The starting design is a 90-residue minibinder that lays its first helix across a helix and strand of large subunit ribosomal protein L7A, while its third and fourth helices and a loop gather around the end of that target helix. All structures and binding outcomes here come from computation, not experiment.

Target sequence: MHRLKQEPKVIGTKQTIRALDKGIAETLFVAKNAQKQVTLRALELAERQGIDVVFVDTMEELAKACEVEVETATAALIKN

Starting binder: SNKGKKEEDEDVSEAEVDEAYYIFLRKLRKKGFKGAAKYLKKLSKKKRKALAKLFKEFMKRMGKSKDYYPKWAKFLLKNKDKIIALMLNQ

Modelled complex:
């Protein structure tokens, strides 16, 4: 979670999926209380690519870690 | 209206199973079969069976895809039966 504040990242499911598709994602963060239909594609891509997945308890907690005001279902750290 | 319990009949929540599953995959990727087995020993038999179910389902979806198979995905497919056995035989 500390890394989300200080490292390059994308925030939100569409941006996260794009980063995973481009192969530039290093770590995927997923809120446990997000709807499955929202997070399933990102999880599938991470699983195929061997991307680490870190679960965060709530979308509010993930938003706080990303320093944004909007509930956040997924985020990803970007490779250097 | 509903059954005596609204929740699933399992002792383990879906969110906990999902979290454990992705931790298992990370351990397998970073620490190999030995590290993954060490993690699995910390889990209940019920949770390990749930992980095996998730893994089987994911392997089915991936096996039906005609898309790109990264090196990691090929590893999982090649070792599918070994990984399932690892989960179930702790």
């Amino acid at each position: 979670m500390h890394r989300l504040k200080q490292e390059p990242k994308v925030i939100g499911t569409k941006q996260t999926i794009r980063a995973l598709d481009k192969g530039i994602a290093e770590t995927l963060f997923v809120a446990k209380n997000a709807q499955k239909q929202v997070t399933l594609r990102a999880l599938e891509l991470a699983e195929r690519q061997g991307i680490d997945v870190v679960f965060v308890d709530t979308m509010e907690e993930l938003a706080k870690a990303c320093e944004v005001e909007v509930e956040t279902a997924t985020a990803a750290l970007i490779k250097n | 209206s509903n059954k005596g319990k609204k929740e699933e009949d399992e002792d383990v929540s879906e969110a906990e199973v999902d979290e454990a599953y992705y931790i298992f995959l990370r351990k397998l990727r970073k620490k190999g079969f030995k590290g993954a087995a060490k993690y699995l020993k910390k889990l209940s038999k019920k949770k390990r069976k749930a992980l095996a179910k998730l893994f089987k389902e994911f392997m089915k979806r991936m096996g039906k895809s005609k898309d790109y198979y990264p090196k990691w995905a090929k590893f999982l497919l090649k070792n599918k039966d070994k990984i399932i056995a690892l989960m179930l035989n702790q």

On the first helix, Tyr22 rests on a hydrophobic target patch, Glu14, Asp18 and Glu19 pair with target lysines, and Arg29 and Lys30 pair with the target's Asp52. The binder's Phe58, Met62, Pro70, Trp72 and Ala73 surround the target stretch from Glu47 to Gly50. Each swap below is in the binder and is judged against the current lead, initially this design.

The first variant is S65D/W72T. Ser65 grazes the target's Arg48, while Trp72 hydrogen-bonds to the Glu47 backbone and covers Gln49 and Gly50. Computed binding goes down sharply, and no reliable pose emerges. Losing the broad indole ring is a plausible cause, though the swaps cannot be separated.

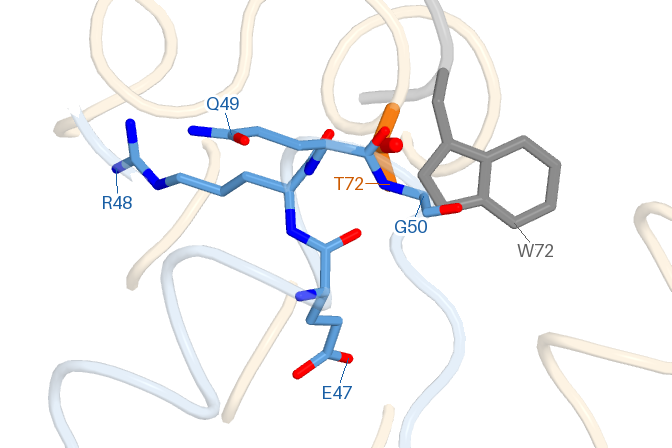
W72T overlaid on the earlier pose near target residues Glu47 to Gly50, with the old side chain gray, the new one orange and target residues blue. In every panel, a dashed line is a polar contact in that particular model; the description keeps to bonds found in a majority of the models.

D67E/Y69R changes two loop residues with no steady hold on the target. Predicted affinity rises, making this the current lead. Glu67 forms salt bridges with the target's Arg41 and Arg48 and a backbone hydrogen bond to Arg48, which Arg69 only brushes. Glutamate's extra reach probably helps, but neither swap is tested alone.

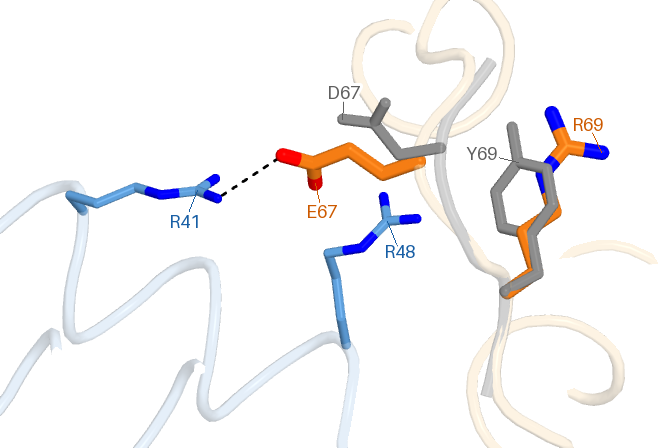
D67E/Y69R with the target's Arg41 and Arg48.

R29L replaces an arginine that pairs with the target's Asp52, lies against Gly50 and hydrogen-bonds to its backbone. The variant is predicted to bind far more weakly, and its placement is uncertain. Leucine can supply neither the charge nor the hydrogen bond, which likely explains the loss.

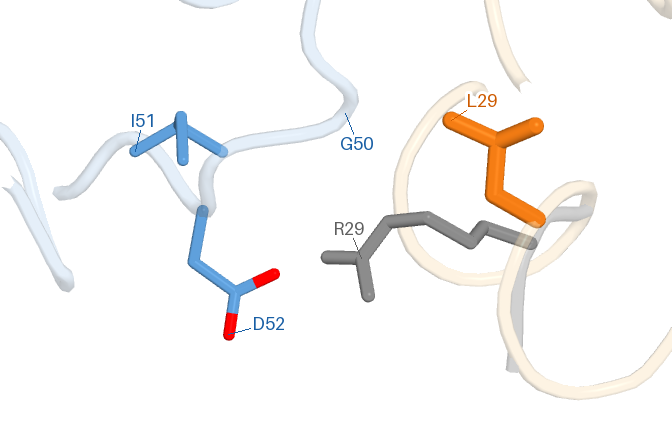
R29L overlaid on the earlier pose, beside the target's Gly50, Ile51 and Asp52.

W72N alters only the tryptophan that spans the target's Gln49 and Gly50 and bonds to the Glu47 backbone. Predicted affinity falls steeply, with no dependable pose. Asparagine can donate a hydrogen bond, so the indole's size and reach seem to matter too.

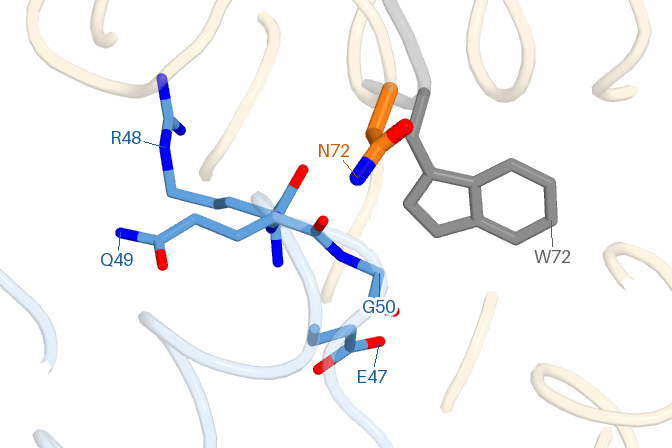
W72N overlaid on the earlier pose, near target residues Glu47 to Gly50.

P70A swaps the loop proline that sits against the target's Gln49. This is expected to reduce affinity greatly. Ala70 makes only glancing contact with Arg48, although the binder's Ser65 gains a hydrogen bond to that arginine. Proline may both provide packing and hold the loop in shape.

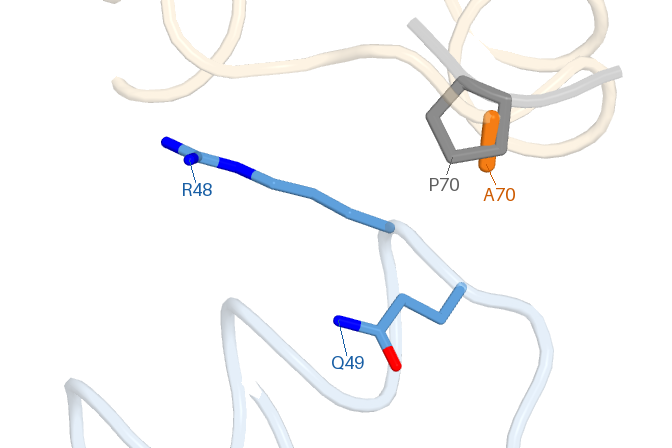
P70A with the target's Arg48 and Gln49.

In Y21R/R29Y, the outgoing Tyr21 lies against and hydrogen-bonds to the target's Glu47, and Arg29 holds Gly50 and Asp52. Computed binding drops a long way, and the binder finds no convincing position. Losing the Asp52 salt bridge could be enough, but the swap at 21 may contribute.

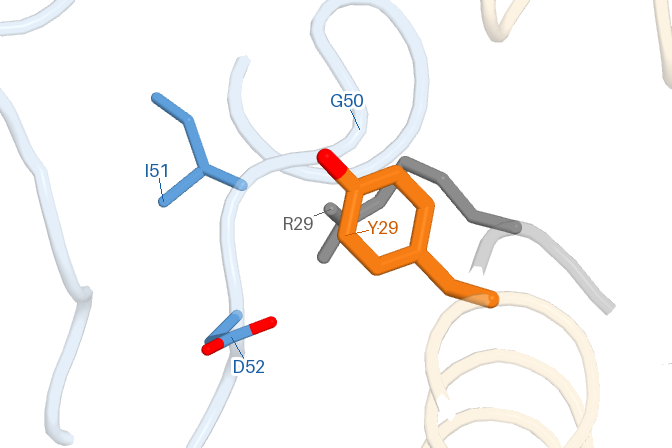
R29Y beside the target's Gly50, Ile51 and Asp52.

R29M again changes the binder's link to the target's Gly50 and Asp52. Predicted affinity falls heavily, and the pose cannot be trusted. Methionine is long and flexible like arginine, which suggests that the charged, hydrogen-bonding tip is what counts.

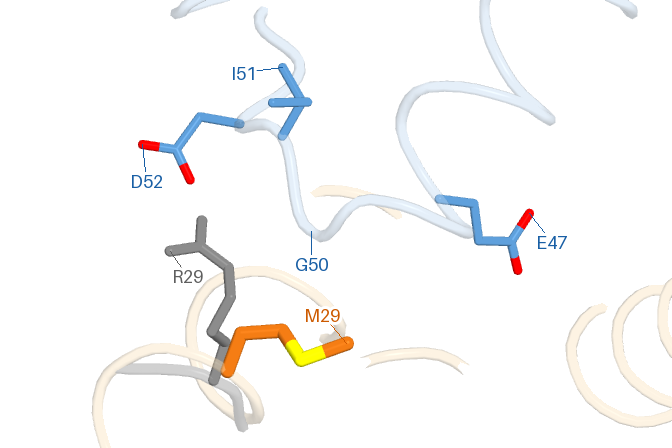
R29M overlaid on the earlier pose, with the target's Glu47, Gly50, Ile51 and Asp52.

Y22L replaces the ring that contacts the target's Leu43, Val53 and Phe55 and also touches and hydrogen-bonds to Glu47. Much weaker binding is predicted, without a settled pose. Leucine is hydrophobic but lacks the hydroxyl and is probably too small to span this patch.

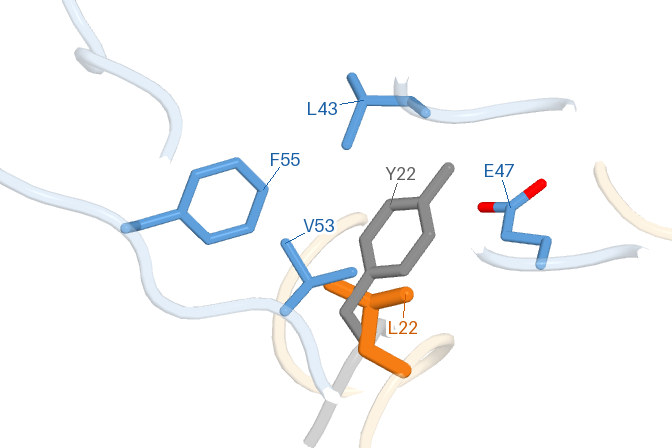
Y22L with the target's Leu43, Glu47, Val53 and Phe55.

E67T swaps the glutamate that bridges the target's Arg41 and Arg48. Computed binding goes down. Short, neutral Thr67 keeps no steady contact, supporting the idea that Glu67 contributes to the earlier gain.

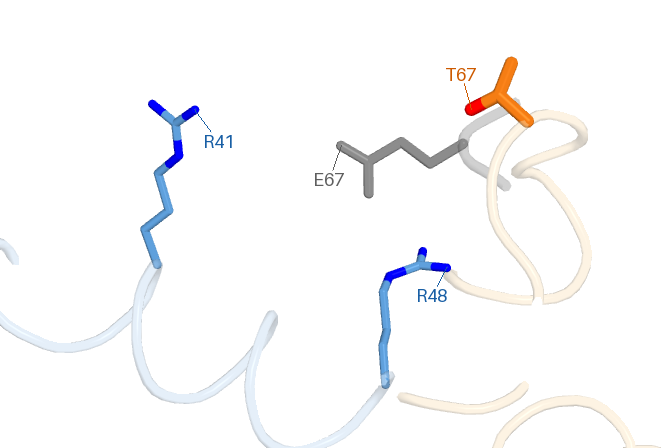
E67T with the target's Arg41 and Arg48.

E67M puts methionine in place of the same arginine-pairing glutamate. The variant is predicted to bind much more weakly. Met67 merely skims the target's Arg48, so length without negative charge appears insufficient.

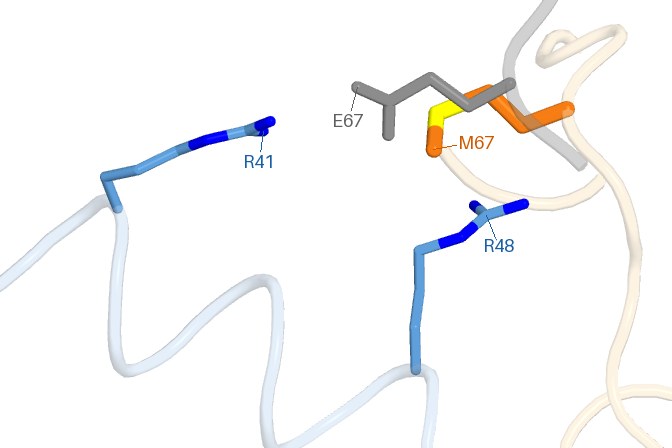
E67M beside the target's Arg41 and Arg48.

D18E lengthens an acid that pairs with the target's Lys36 and leans on Phe55. The swap is expected to enhance affinity and joins D67E/Y69R in the current lead. Glu18 still lies on Phe55, but the salt bridge is absent from this model. The extra methylene may fit the ring better, though the contacts alone do not explain the gain.

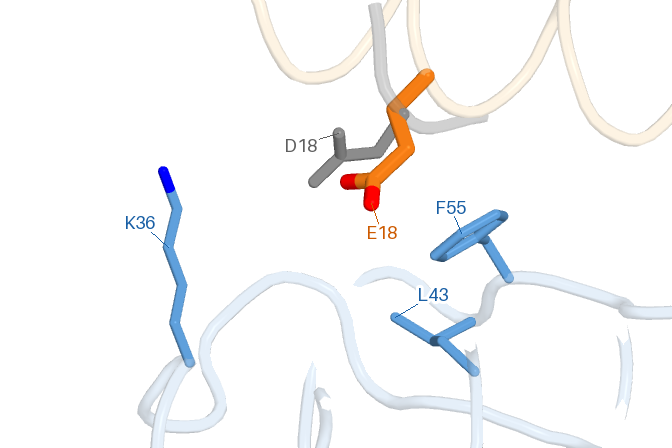
D18E with the target's Lys36, Leu43 and Phe55.

Y22L is now made in this background, again removing the tyrosine that meets the target's Leu43, Glu47, Val53 and Phe55. Predicted affinity falls far below the current lead's. As before, no reliable pose appears, reinforcing the case for a large ring here.

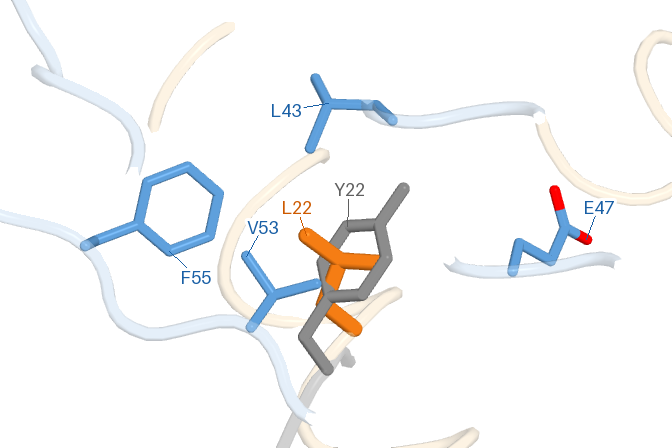
Y22L in the Glu18 background, with the target's Leu43, Glu47, Val53 and Phe55.

F58D/S65E replaces Phe58, which lies against the target's Glu47 and Arg48, and Ser65, at the fringe of Arg48. Computed binding goes down steeply and the placement becomes uncertain. Asp58 would remove a ring and put negative charge beside Glu47, a likely penalty, but Glu65 may share the blame.

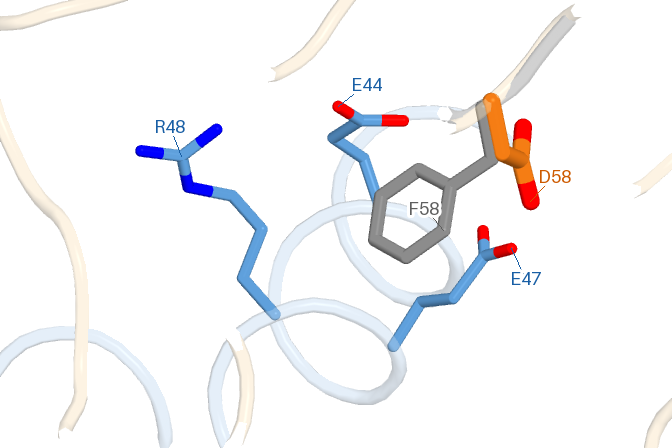
F58D overlaid on the earlier pose, near the target's Glu44, Glu47 and Arg48.

E67W exchanges the acidic partner of the target's Arg41 and Arg48 for tryptophan. A large fall in affinity is predicted. Trp67 settles against the target's Leu45, and the binder's Tyr68 picks up Gln49, but this packing apparently cannot replace the salt bridges.

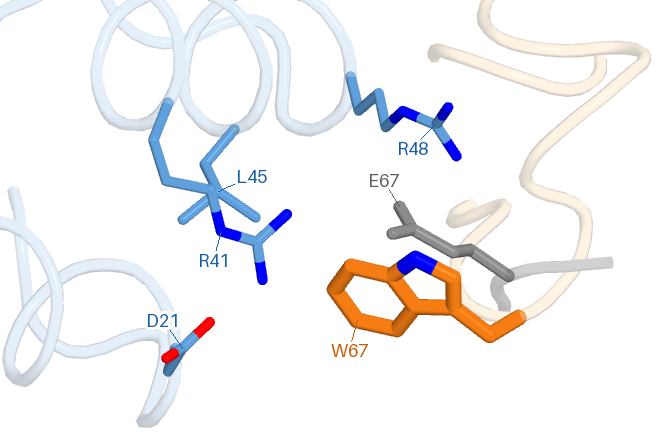
E67W with the target's Asp21, Arg41, Leu45 and Arg48.

Y21R/M62D changes Tyr21, hydrogen-bonded to the target's Glu47, and Met62, which rests on Arg48. The pair is expected to reduce affinity substantially. Arg21 forms salt bridges with the target's Glu44 and Glu47, as Asp62 does with Arg48, but the pose shifts. Despite fresh contacts elsewhere, the binder's Glu18, Glu19 and Tyr22 lose the target's Phe55, Lys32 and Leu43, respectively. The new charge pairs seem to cost the first helix its seating, though neither swap can be singled out.

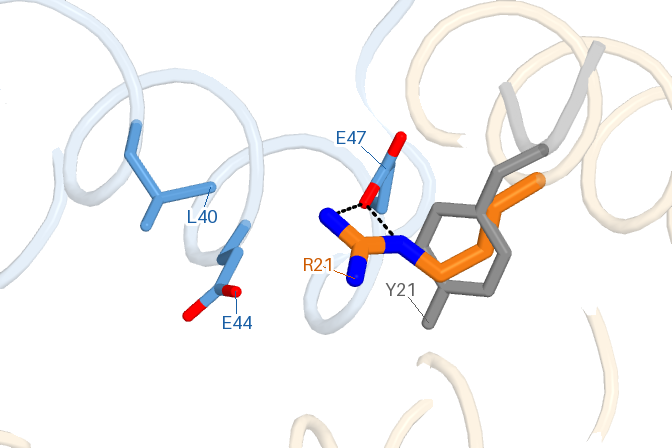
Y21R with the old binder laid onto the new pose, near the target's Leu40, Glu44 and Glu47.

E18G removes the side chain lying on the target's Phe55. Computed binding goes down. Gly18 hardly reaches that ring, and glycine may also loosen the helix.

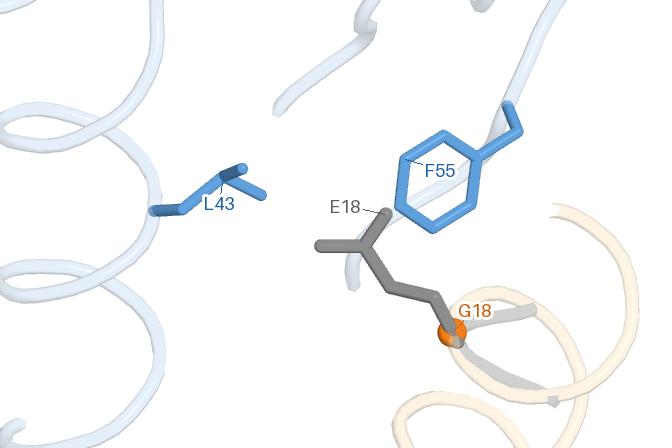
E18G with the target's Leu43 and Phe55.

F58H changes the ring that sits against the target's Glu47 and Arg48. The variant is predicted to bind more tightly and becomes the current lead. His58 keeps the packing on Glu47 and adds a hydrogen bond, and the binder's Met62 now touches Glu47 too. Meanwhile, the binder's Tyr22 lets go of Glu47, Arg61 loses a salt bridge to the target's Glu44, and Glu67 comes near that like charge. A ring that can hydrogen-bond to the carboxylate plausibly outweighs these costs.

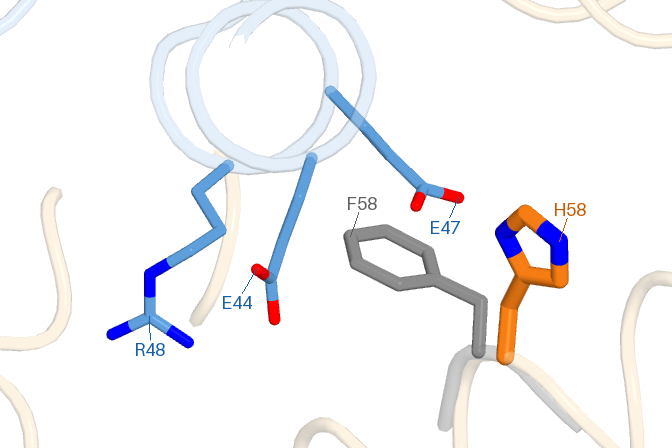
F58H with the target's Glu44, Glu47 and Arg48.

The best design overall carries D18E/F58H/D67E/Y69R and is predicted to bind far more tightly than the start. Its interface is modelled with confidence, and here Glu18 does pair with the target's Lys36.

Final binder: SNKGKKEEDEDVSEAEVEEAYYIFLRKLRKKGFKGAAKYLKKLSKKKRKALAKLFKEHMKRMGKSKEYRPKWAKFLLKNKDKIIALMLNQ

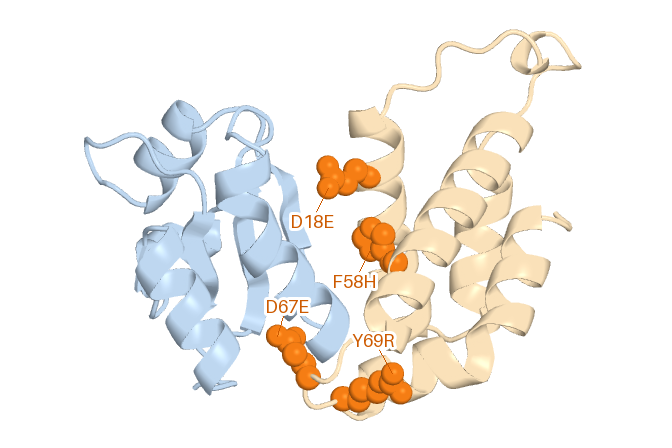
The final complex, with the target pale blue, the binder pale orange and side chains that differ from the start as orange spheres.

The predictions favor a binder that covers the target's Leu43, Val53 and Phe55 with a large ring, Tyr22, and reaches Phe55 with Glu18. They favor Arg29 against the target's Gly50 and Asp52, Glu67 against Arg41 and Arg48, and a hydrogen-bonding ring, His58, against Glu47. The binder's Trp72 and Pro70 are worth keeping over the end of the target helix. Tyr21, Met62 and Arg69 remain in the best design, but their separate contributions are untested.

The swaps to avoid are uncharged residues at binder positions 29 and 67 and smaller side chains at 22, 70 and 72, along with glycine at 18. Added charges around the target's Glu47 and Arg48 call for caution, since new salt bridges can accompany a shifted pose and weaker predicted binding.